Q: The target is a bacterial Pleckstrin homology domain-containing protein from Bacillaceae, with this sequence: MKTILFEENQLVITLSGFELVLGLKHKIEVPYREIKDVSIEDVHQFLWKIYGTHVGASKYGYFKKDGVNYFMATSTHNGNLVLTLNNHKYDKIILEVDHVEDVLQQIQNKLRTHI

The starting design is a 94-residue minibinder: SELRELVRLFGRAFMATMRFAEDKDYASLRRFYRSLRRVRAKDPEIRRDLAELKIVMKEIVDISKDEPDEDALWRAHQREDRLAVKAYEKYLAQ

Predicted complex (target, then binder):
Amino acid sequence: MKTILFEENQLVITLSGFELVLGLKHKIEVPYREIKDVSIEDVHQFLWKIYGTHVGASKYGYFKKDGVNYFMATSTHNGNLVLTLNNHKYDKIILEVDHVEDVLQQIQNKLRTHI
Amino acid sequence: SELRELVRLFGRAFMATMRFAEDKDYASLRRFYRSLRRVRAKDPEIRRDLAELKIVMKEIVDISKDEPDEDALWRAHQREDRLAVKAYEKYLAQ
């Protein structure tokens, strides 16, 4: 399960490994000041070398391409939330989330009021 | 159950491998492997799956020690992931 929490100064993304694998959690903290851009994009890079796991259609893990560090947690090509970051260990985070349009708006609101 | 514990162990293993790929922290990867070596199981099928995990994680540690061959590391990780998925599917099936 993917959870996005909006804290005062940062986004907190909590990811359960395999979503159902016994309470495994991966937590990614993203300060709002490190978010360069947020968008909804179609992503077709599912064949890249991923250090992580995939259960069914879901892909979960880290990969690097052309010097760019990615974290991915998605099961779909279309409608992914994409965060482009500065000064973070990931350059891009690609997420499938429920109500992606609402999440995009909430992030955009935070970027306007924080920066 | 021993199957639940095995699935948890696979989860810890893939996290260790992924973190090594991210930040090259060999010490943490090796430390995980040393703890893994001590794990025992009674059920014969679980013992076999655990042995396979130990083999693949030893290979990953050996590849990772110095400037790792990235293709070899990734291929070994693919075998690790396949074993993890099989254990998870058994757990879901009971």

Where do they meet?

A: Binder helices 1 and 4 cover a site that includes the target's helical Val21 and Leu22, its loop and strand from Trp48 to Val55, the aromatic Tyr60, Tyr62 and Phe71, and a loop bearing Lys89 and Tyr90. All structures and binding effects here are computed, not measured.

Q: What does Tyr88Asp do?

A: Binder Tyr88, on helix 4, rests against target Val21 and Val55. The substitution is expected to leave affinity about the same, so the starting design stays. Aspartate keeps only the Val21 contact, suggesting that Val55 is dispensable in this setting.

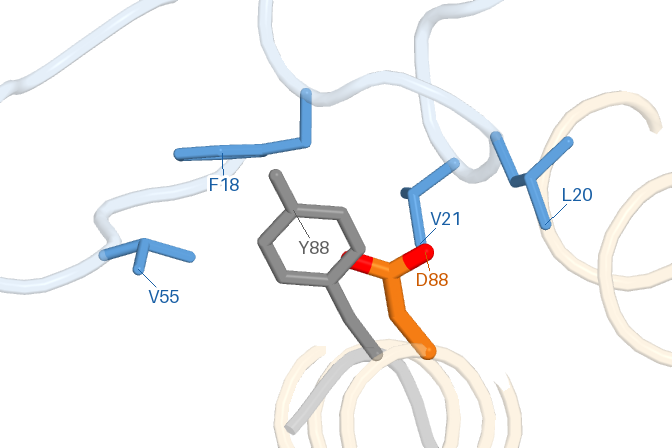
Tyr88Asp, with the old side chain gray, the new one orange, and target Phe18, Leu20, Val21 and Val55 blue. Throughout, dashed lines are the polar contacts of just the one model drawn; some don't hold up in repeat predictions, and the text doesn't count them.

Q: What about Ala21Thr with Glu22Leu, on helix 1?

A: Binder Ala21 touches target Tyr51 and Tyr62. Binder Glu22 lies against target Tyr62 and Tyr90, hydrogen-bonds to Tyr90 and forms a salt bridge with Lys89. The pair is expected to reduce affinity sharply. No reliable bound structure emerges. Leucine cannot make glutamate's polar bonds, but either substitution could be responsible.

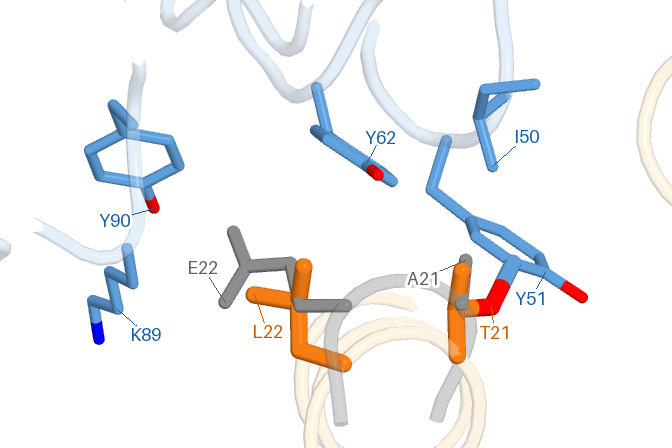
Ala21Thr and Glu22Leu beside target Ile50, Tyr51, Tyr62, Lys89 and Tyr90.

Q: And Leu73Trp?

A: Binder Leu73, on helix 4, leans on target Tyr51. Tryptophan is expected to hurt badly. The binder's placement becomes uncertain, perhaps because the large ring cannot fit beside that tyrosine.

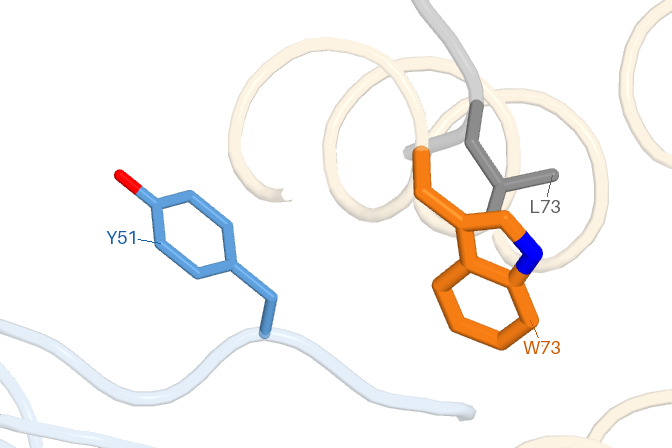
Leu73Trp beside target Tyr51.

Q: How does Glu70Val fare?

A: Binder Glu70, also on helix 4, only grazes target Tyr51. A large drop in affinity is expected, and the complex cannot be modelled with confidence. So faint an original contact does not explain the loss.

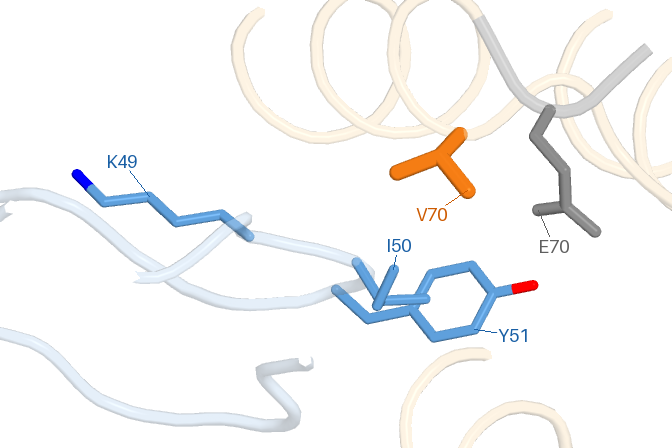
Glu70Val with target Lys49, Ile50 and Tyr51.

Q: What happens with Glu22Arg?

A: This replaces the binder glutamate that meets target Tyr62, Lys89 and Tyr90. It is expected to reduce affinity greatly. There is no dependable structure, but a positive charge facing Lys89 would plausibly turn attraction into repulsion. Like leucine, arginine gives up the salt bridge.

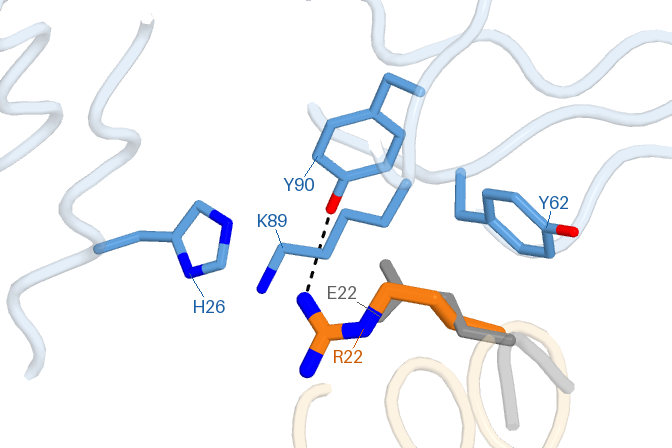
Glu22Arg with target His26, Tyr62, Lys89 and Tyr90.

Q: And Met15Phe together with Leu73Phe?

A: Binder Met15, on helix 1, touches target His26, while binder Leu73 meets target Tyr51. This variant is expected to hurt severely, and its binding arrangement is unresolved. Crowding by a ring at position 73 would fit the tryptophan result, though Met15Phe may also contribute.

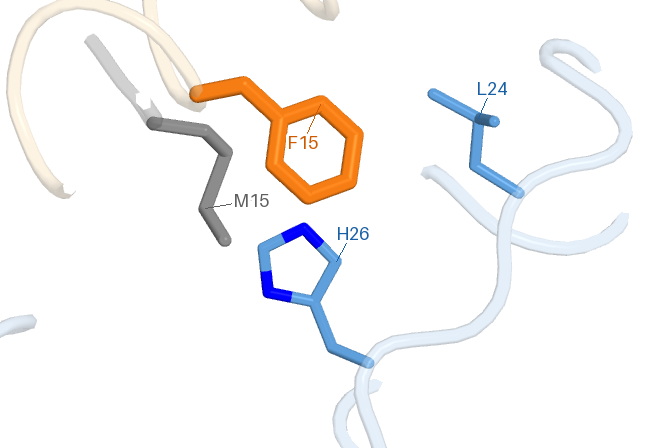
Met15Phe near target Leu24 and His26.

Q: What does Asp81Phe change?

A: Binder Asp81, on helix 4, sits against target Thr53 and hydrogen-bonds to both Thr53 and His54. Phenylalanine is expected to reduce affinity steeply. No clear complex is predicted, possibly because a bulky nonpolar ring cannot satisfy those polar partners.

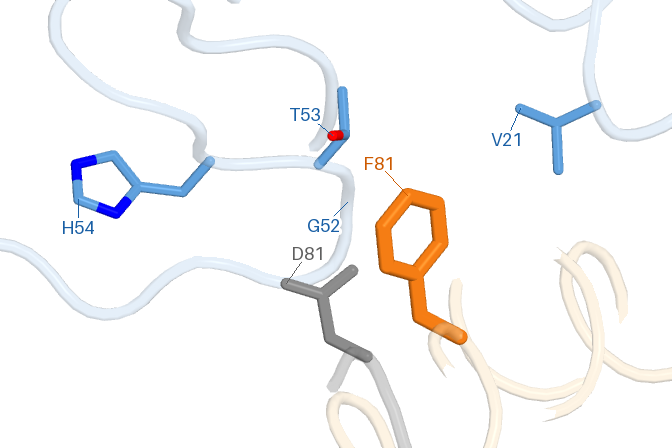
Asp81Phe with target Val21, Gly52, Thr53 and His54.

Q: What about Arg75Glu?

A: Binder Arg75, on helix 4, has no lasting contact with the target. The substitution is expected to enhance affinity, and it is carried forward in the best design so far. Glutamate makes no lasting contact either, so contacts do not explain the gain. A more negative binder surface might suit this lysine-bearing site.

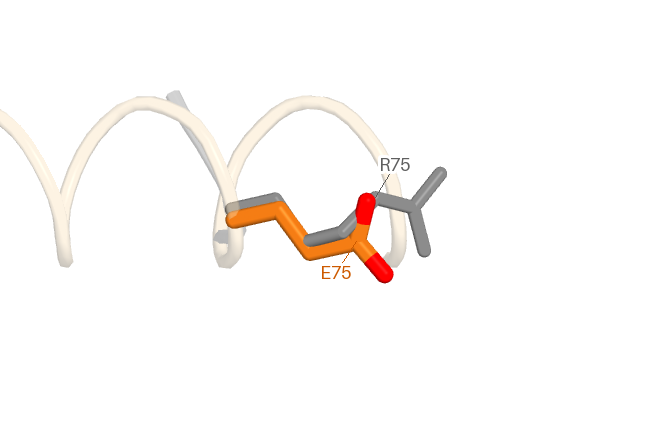
Arg75Glu, with no target residue near enough to draw.

Q: On that background, what does Ala21Val do?

A: Binder Ala21 nestles against target Tyr51 and Tyr62. Valine is expected to hurt, so alanine stays. Both tyrosine contacts persist, and binder Trp74 gains a hydrogen bond to the backbone of target Ile50. However, binder Phe14, Met15 and Met18 lose target Tyr60, His26 and Gly61, respectively. The extra bulk may nudge helix 1 out of place.

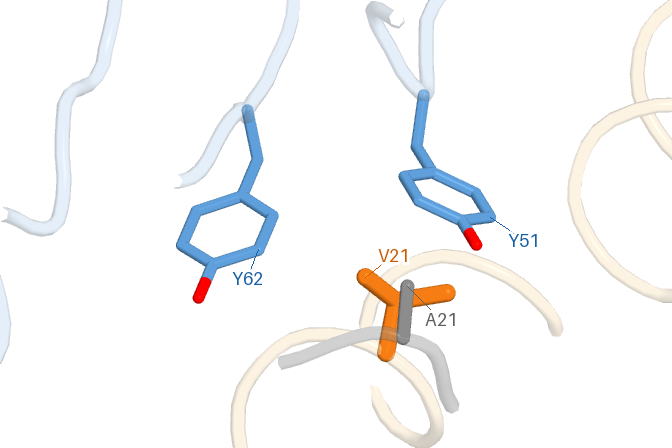
Ala21Val beside target Tyr51 and Tyr62.

Q: And Trp74Asp?

A: Binder Trp74, on helix 4, lies against target Lys49 and Tyr51. Aspartate is expected to reduce affinity drastically. The binder has no trustworthy placement, and a likely reason is that a short, charged side chain cannot replace the ring's broad packing surface.

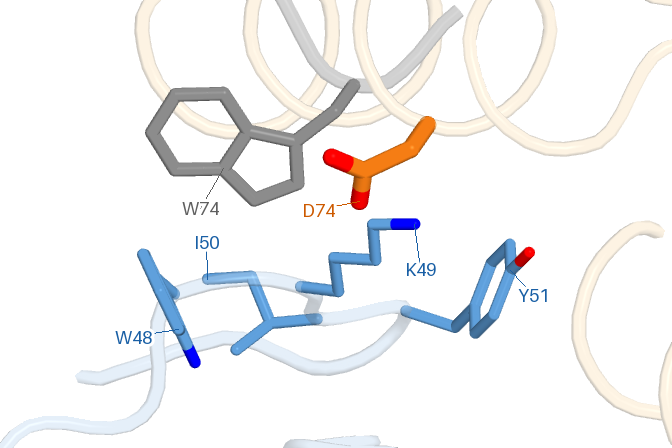
Trp74Asp with target Trp48, Lys49, Ile50 and Tyr51.

Q: How about Gly11Phe with Trp74Val?

A: Binder Gly11, on helix 1, just brushes target Leu22 and Leu24, while binder Trp74 covers target Lys49 and Tyr51. Together the substitutions are expected to hurt greatly. The new Phe11 reaches target Phe18, Val21 and Thr53, and Val74 meets target Ile50 and Tyr51. Target Lys49 gains a backbone hydrogen bond with binder Gln78 and a salt bridge with binder Asp81. Yet binder Met18 and Ala21 both lose target Tyr62, and Met18 also loses Gly61. The binder seems to shift at the expense of its original packing, though neither substitution can be singled out.

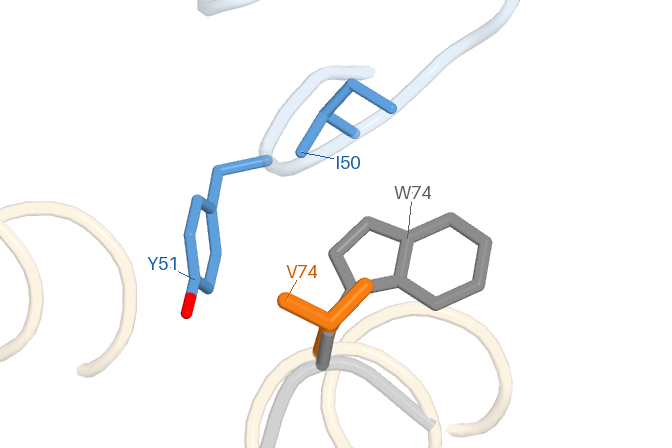
Trp74Val with target Ile50 and Tyr51, the old binder superimposed on the new pose.

Q: What does Tyr88Leu do?

A: In the best design so far, binder Tyr88 touches target Phe18, Val21 and Val55. Leucine is expected to reduce affinity sharply. It keeps only Val21, and binder Asp81 loses a hydrogen bond to target His54. Aspartate at position 88 is tolerated in the starting design, so ring loss alone is an incomplete explanation; the disturbance at Asp81 may matter.

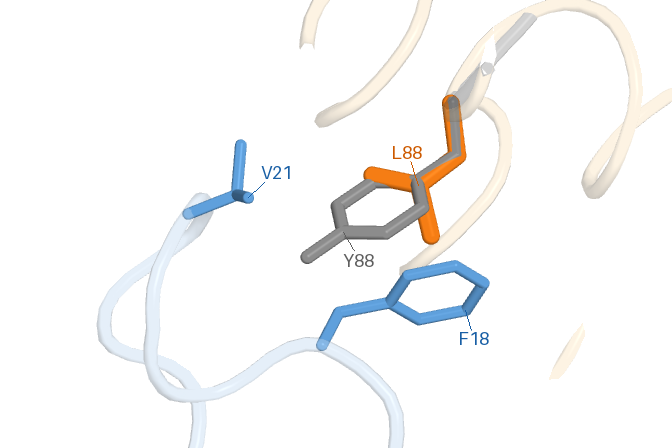
Tyr88Leu with target Phe18 and Val21, the old binder overlaid on the new pose.

Q: And Met15Val?

A: Binder Met15 now contacts target Leu24 and His26. The substitution is expected to hurt. Valine holds no stable contact, while binder Phe14 loses target Tyr60 and binder Met18 loses target Tyr51. Methionine's flexible reach probably suits this loop better than a short, branched side chain.

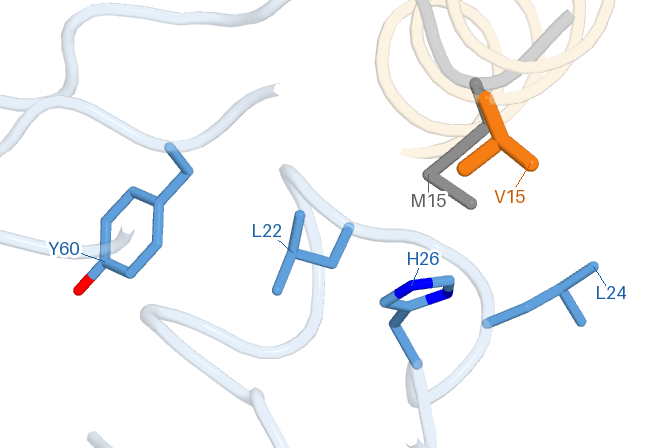
Met15Val with target Leu22, Leu24, His26 and Tyr60.

Q: What happens with Asp81Pro?

A: Binder Asp81 hydrogen-bonds to target Thr53 and His54, including the latter's backbone. Proline is expected to hurt severely, with no convincing complex predicted. Like phenylalanine, it removes the bonding carboxylate, and it may also distort helix 4.

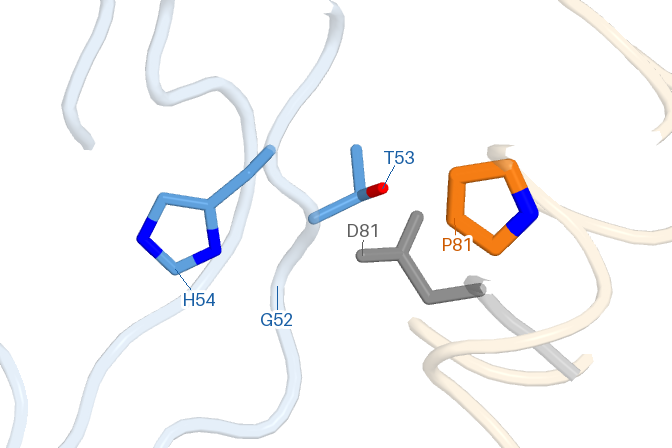
Asp81Pro beside target Gly52, Thr53 and His54.

Q: How does Phe14Asn fare?

A: Binder Phe14, on helix 1, rests on target Gly52, Thr53 and Tyr60. Asparagine is expected to reduce affinity greatly. The bound arrangement is uncertain; one possibility is that its polar amide is poorly accommodated here.

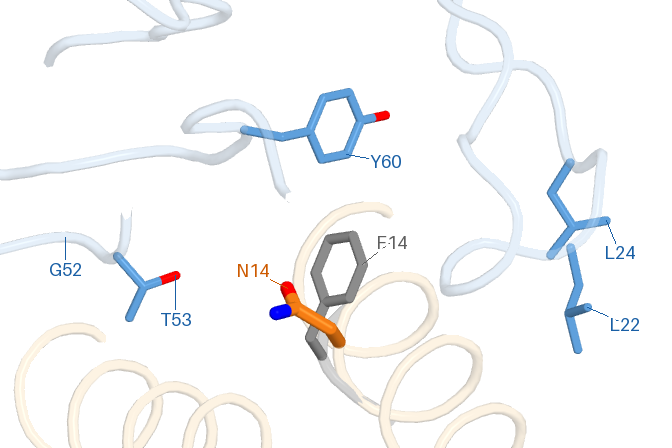
Phe14Asn with target Leu22, Leu24, Gly52, Thr53 and Tyr60.

Q: And Phe14Thr?

A: This removes the same ring from target Gly52, Thr53 and Tyr60. It is expected to enhance affinity, and joins Arg75Glu in the best design so far. Threonine touches only Gly52, so added contact is not the explanation. Its compact, methyl-bearing shape may fit near the glycine better than either a ring or an amide.

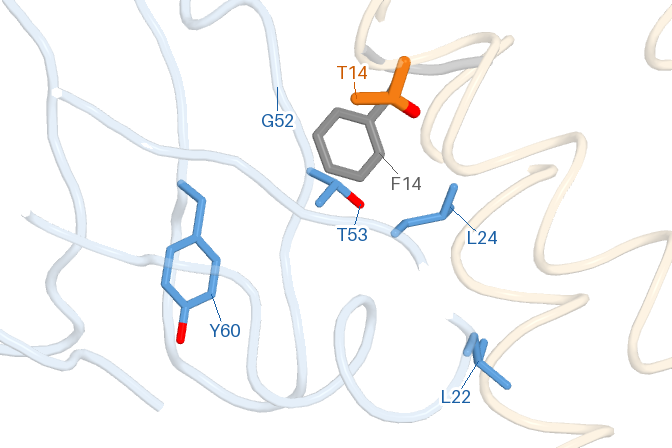
Phe14Thr with target Leu22, Leu24, Gly52, Thr53 and Tyr60.

Q: What about Ala21Val now, with Ala51Glu?

A: Binder Ala21 still meets target Tyr51 and Tyr62, while binder Ala51, on helix 3, has no regular target partner. The pair is expected to hurt and is not kept. Valine retains both tyrosines, and glutamate finds no partner. This agrees with Ala21Val alone, again suggesting limited room.

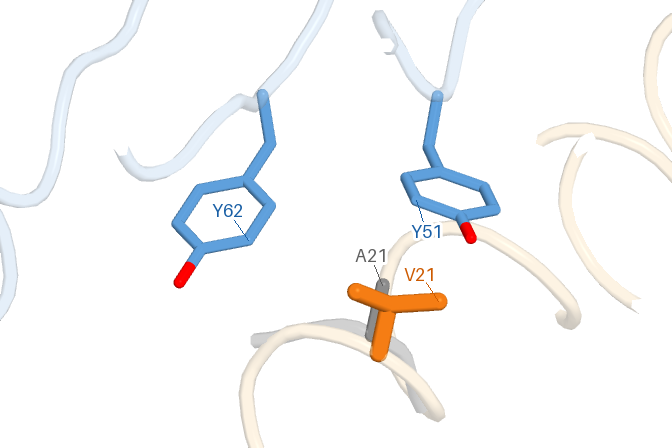
Ala21Val with target Tyr51 and Tyr62.

Q: What do Arg19Glu and Tyr91Leu do together?

A: In the starting design, binder Arg19 on helix 1 lies near the like-charged target Lys89, and binder Tyr91 on helix 4 touches target Leu22. In the best design so far, neither holds a stable contact. The pair is expected to enhance affinity, and both are kept.

Glu19 has no steady partner, and Leu91 only skims target Val21. Elsewhere, binder Thr14 gains target Leu24, binder Met15 trades target His26 for Lys25, and binder Asp81 gains a hydrogen bond to the backbone of target His54. Binder Asp23 loses a salt bridge with target Lys89, and binder Val85 leaves target His54. Better charge matching or a small resettling could be responsible, but neither substitution is isolated.

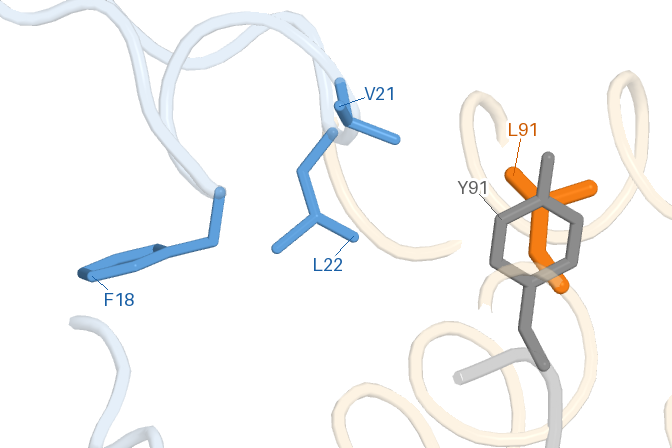
Tyr91Leu near target Phe18, Val21 and Leu22.

Q: Which design is best overall?

A: The one carrying Phe14Thr, Arg19Glu, Arg75Glu and Tyr91Leu. Together they are expected to enhance affinity greatly over the start, and the interface is modelled with confidence. Its sequence is: SELRELVRLFGRATMATMEFAEDKDYASLRRFYRSLRRVRAKDPEIRRDLAELKIVMKEIVDISKDEPDEDALWEAHQREDRLAVKAYEKLLAQ

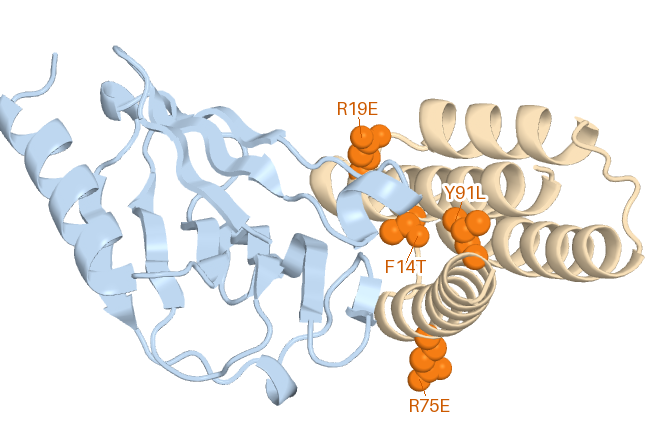
The whole final complex, with the target pale blue, the binder pale orange and side chains that differ from the start as orange spheres.

Q: What does this target want from a binder?

A: The predictions favor close packing around target Tyr51 and Tyr62. On binder helix 1, that means a small Ala21 and a flexible Met18, which also reaches target Tyr60, Gly61 and Phe71. On helix 4, an aliphatic Leu73, a broad Trp74 and His77 all meet Tyr51. Toward the target's helix and adjoining loop, the preferred binder has a compact Thr14, a long Met15 and Tyr88, with Val7 against target Leu22.

They also favor acidic anchors: binder Glu22 for target Lys89 and Tyr90, binder Asp81 for target Thr53 and His54, and binder Asp71 for target Lys49. The roles of binder Val7, Met18, Asp71 and His77 rest on modelled contacts alone. Replacing arginine with glutamate is expected to help at binder position 75, and possibly at 19.

The predictions argue against giving up binder Glu22, Trp74 or Asp81, enlarging Ala21, or putting a ring at 73. They also disfavor asparagine at 14, valine at 15 or 70, and leucine at 88. New contacts alone are a poor guide to expected affinity, especially when they come at the cost of packing on the target's tyrosines.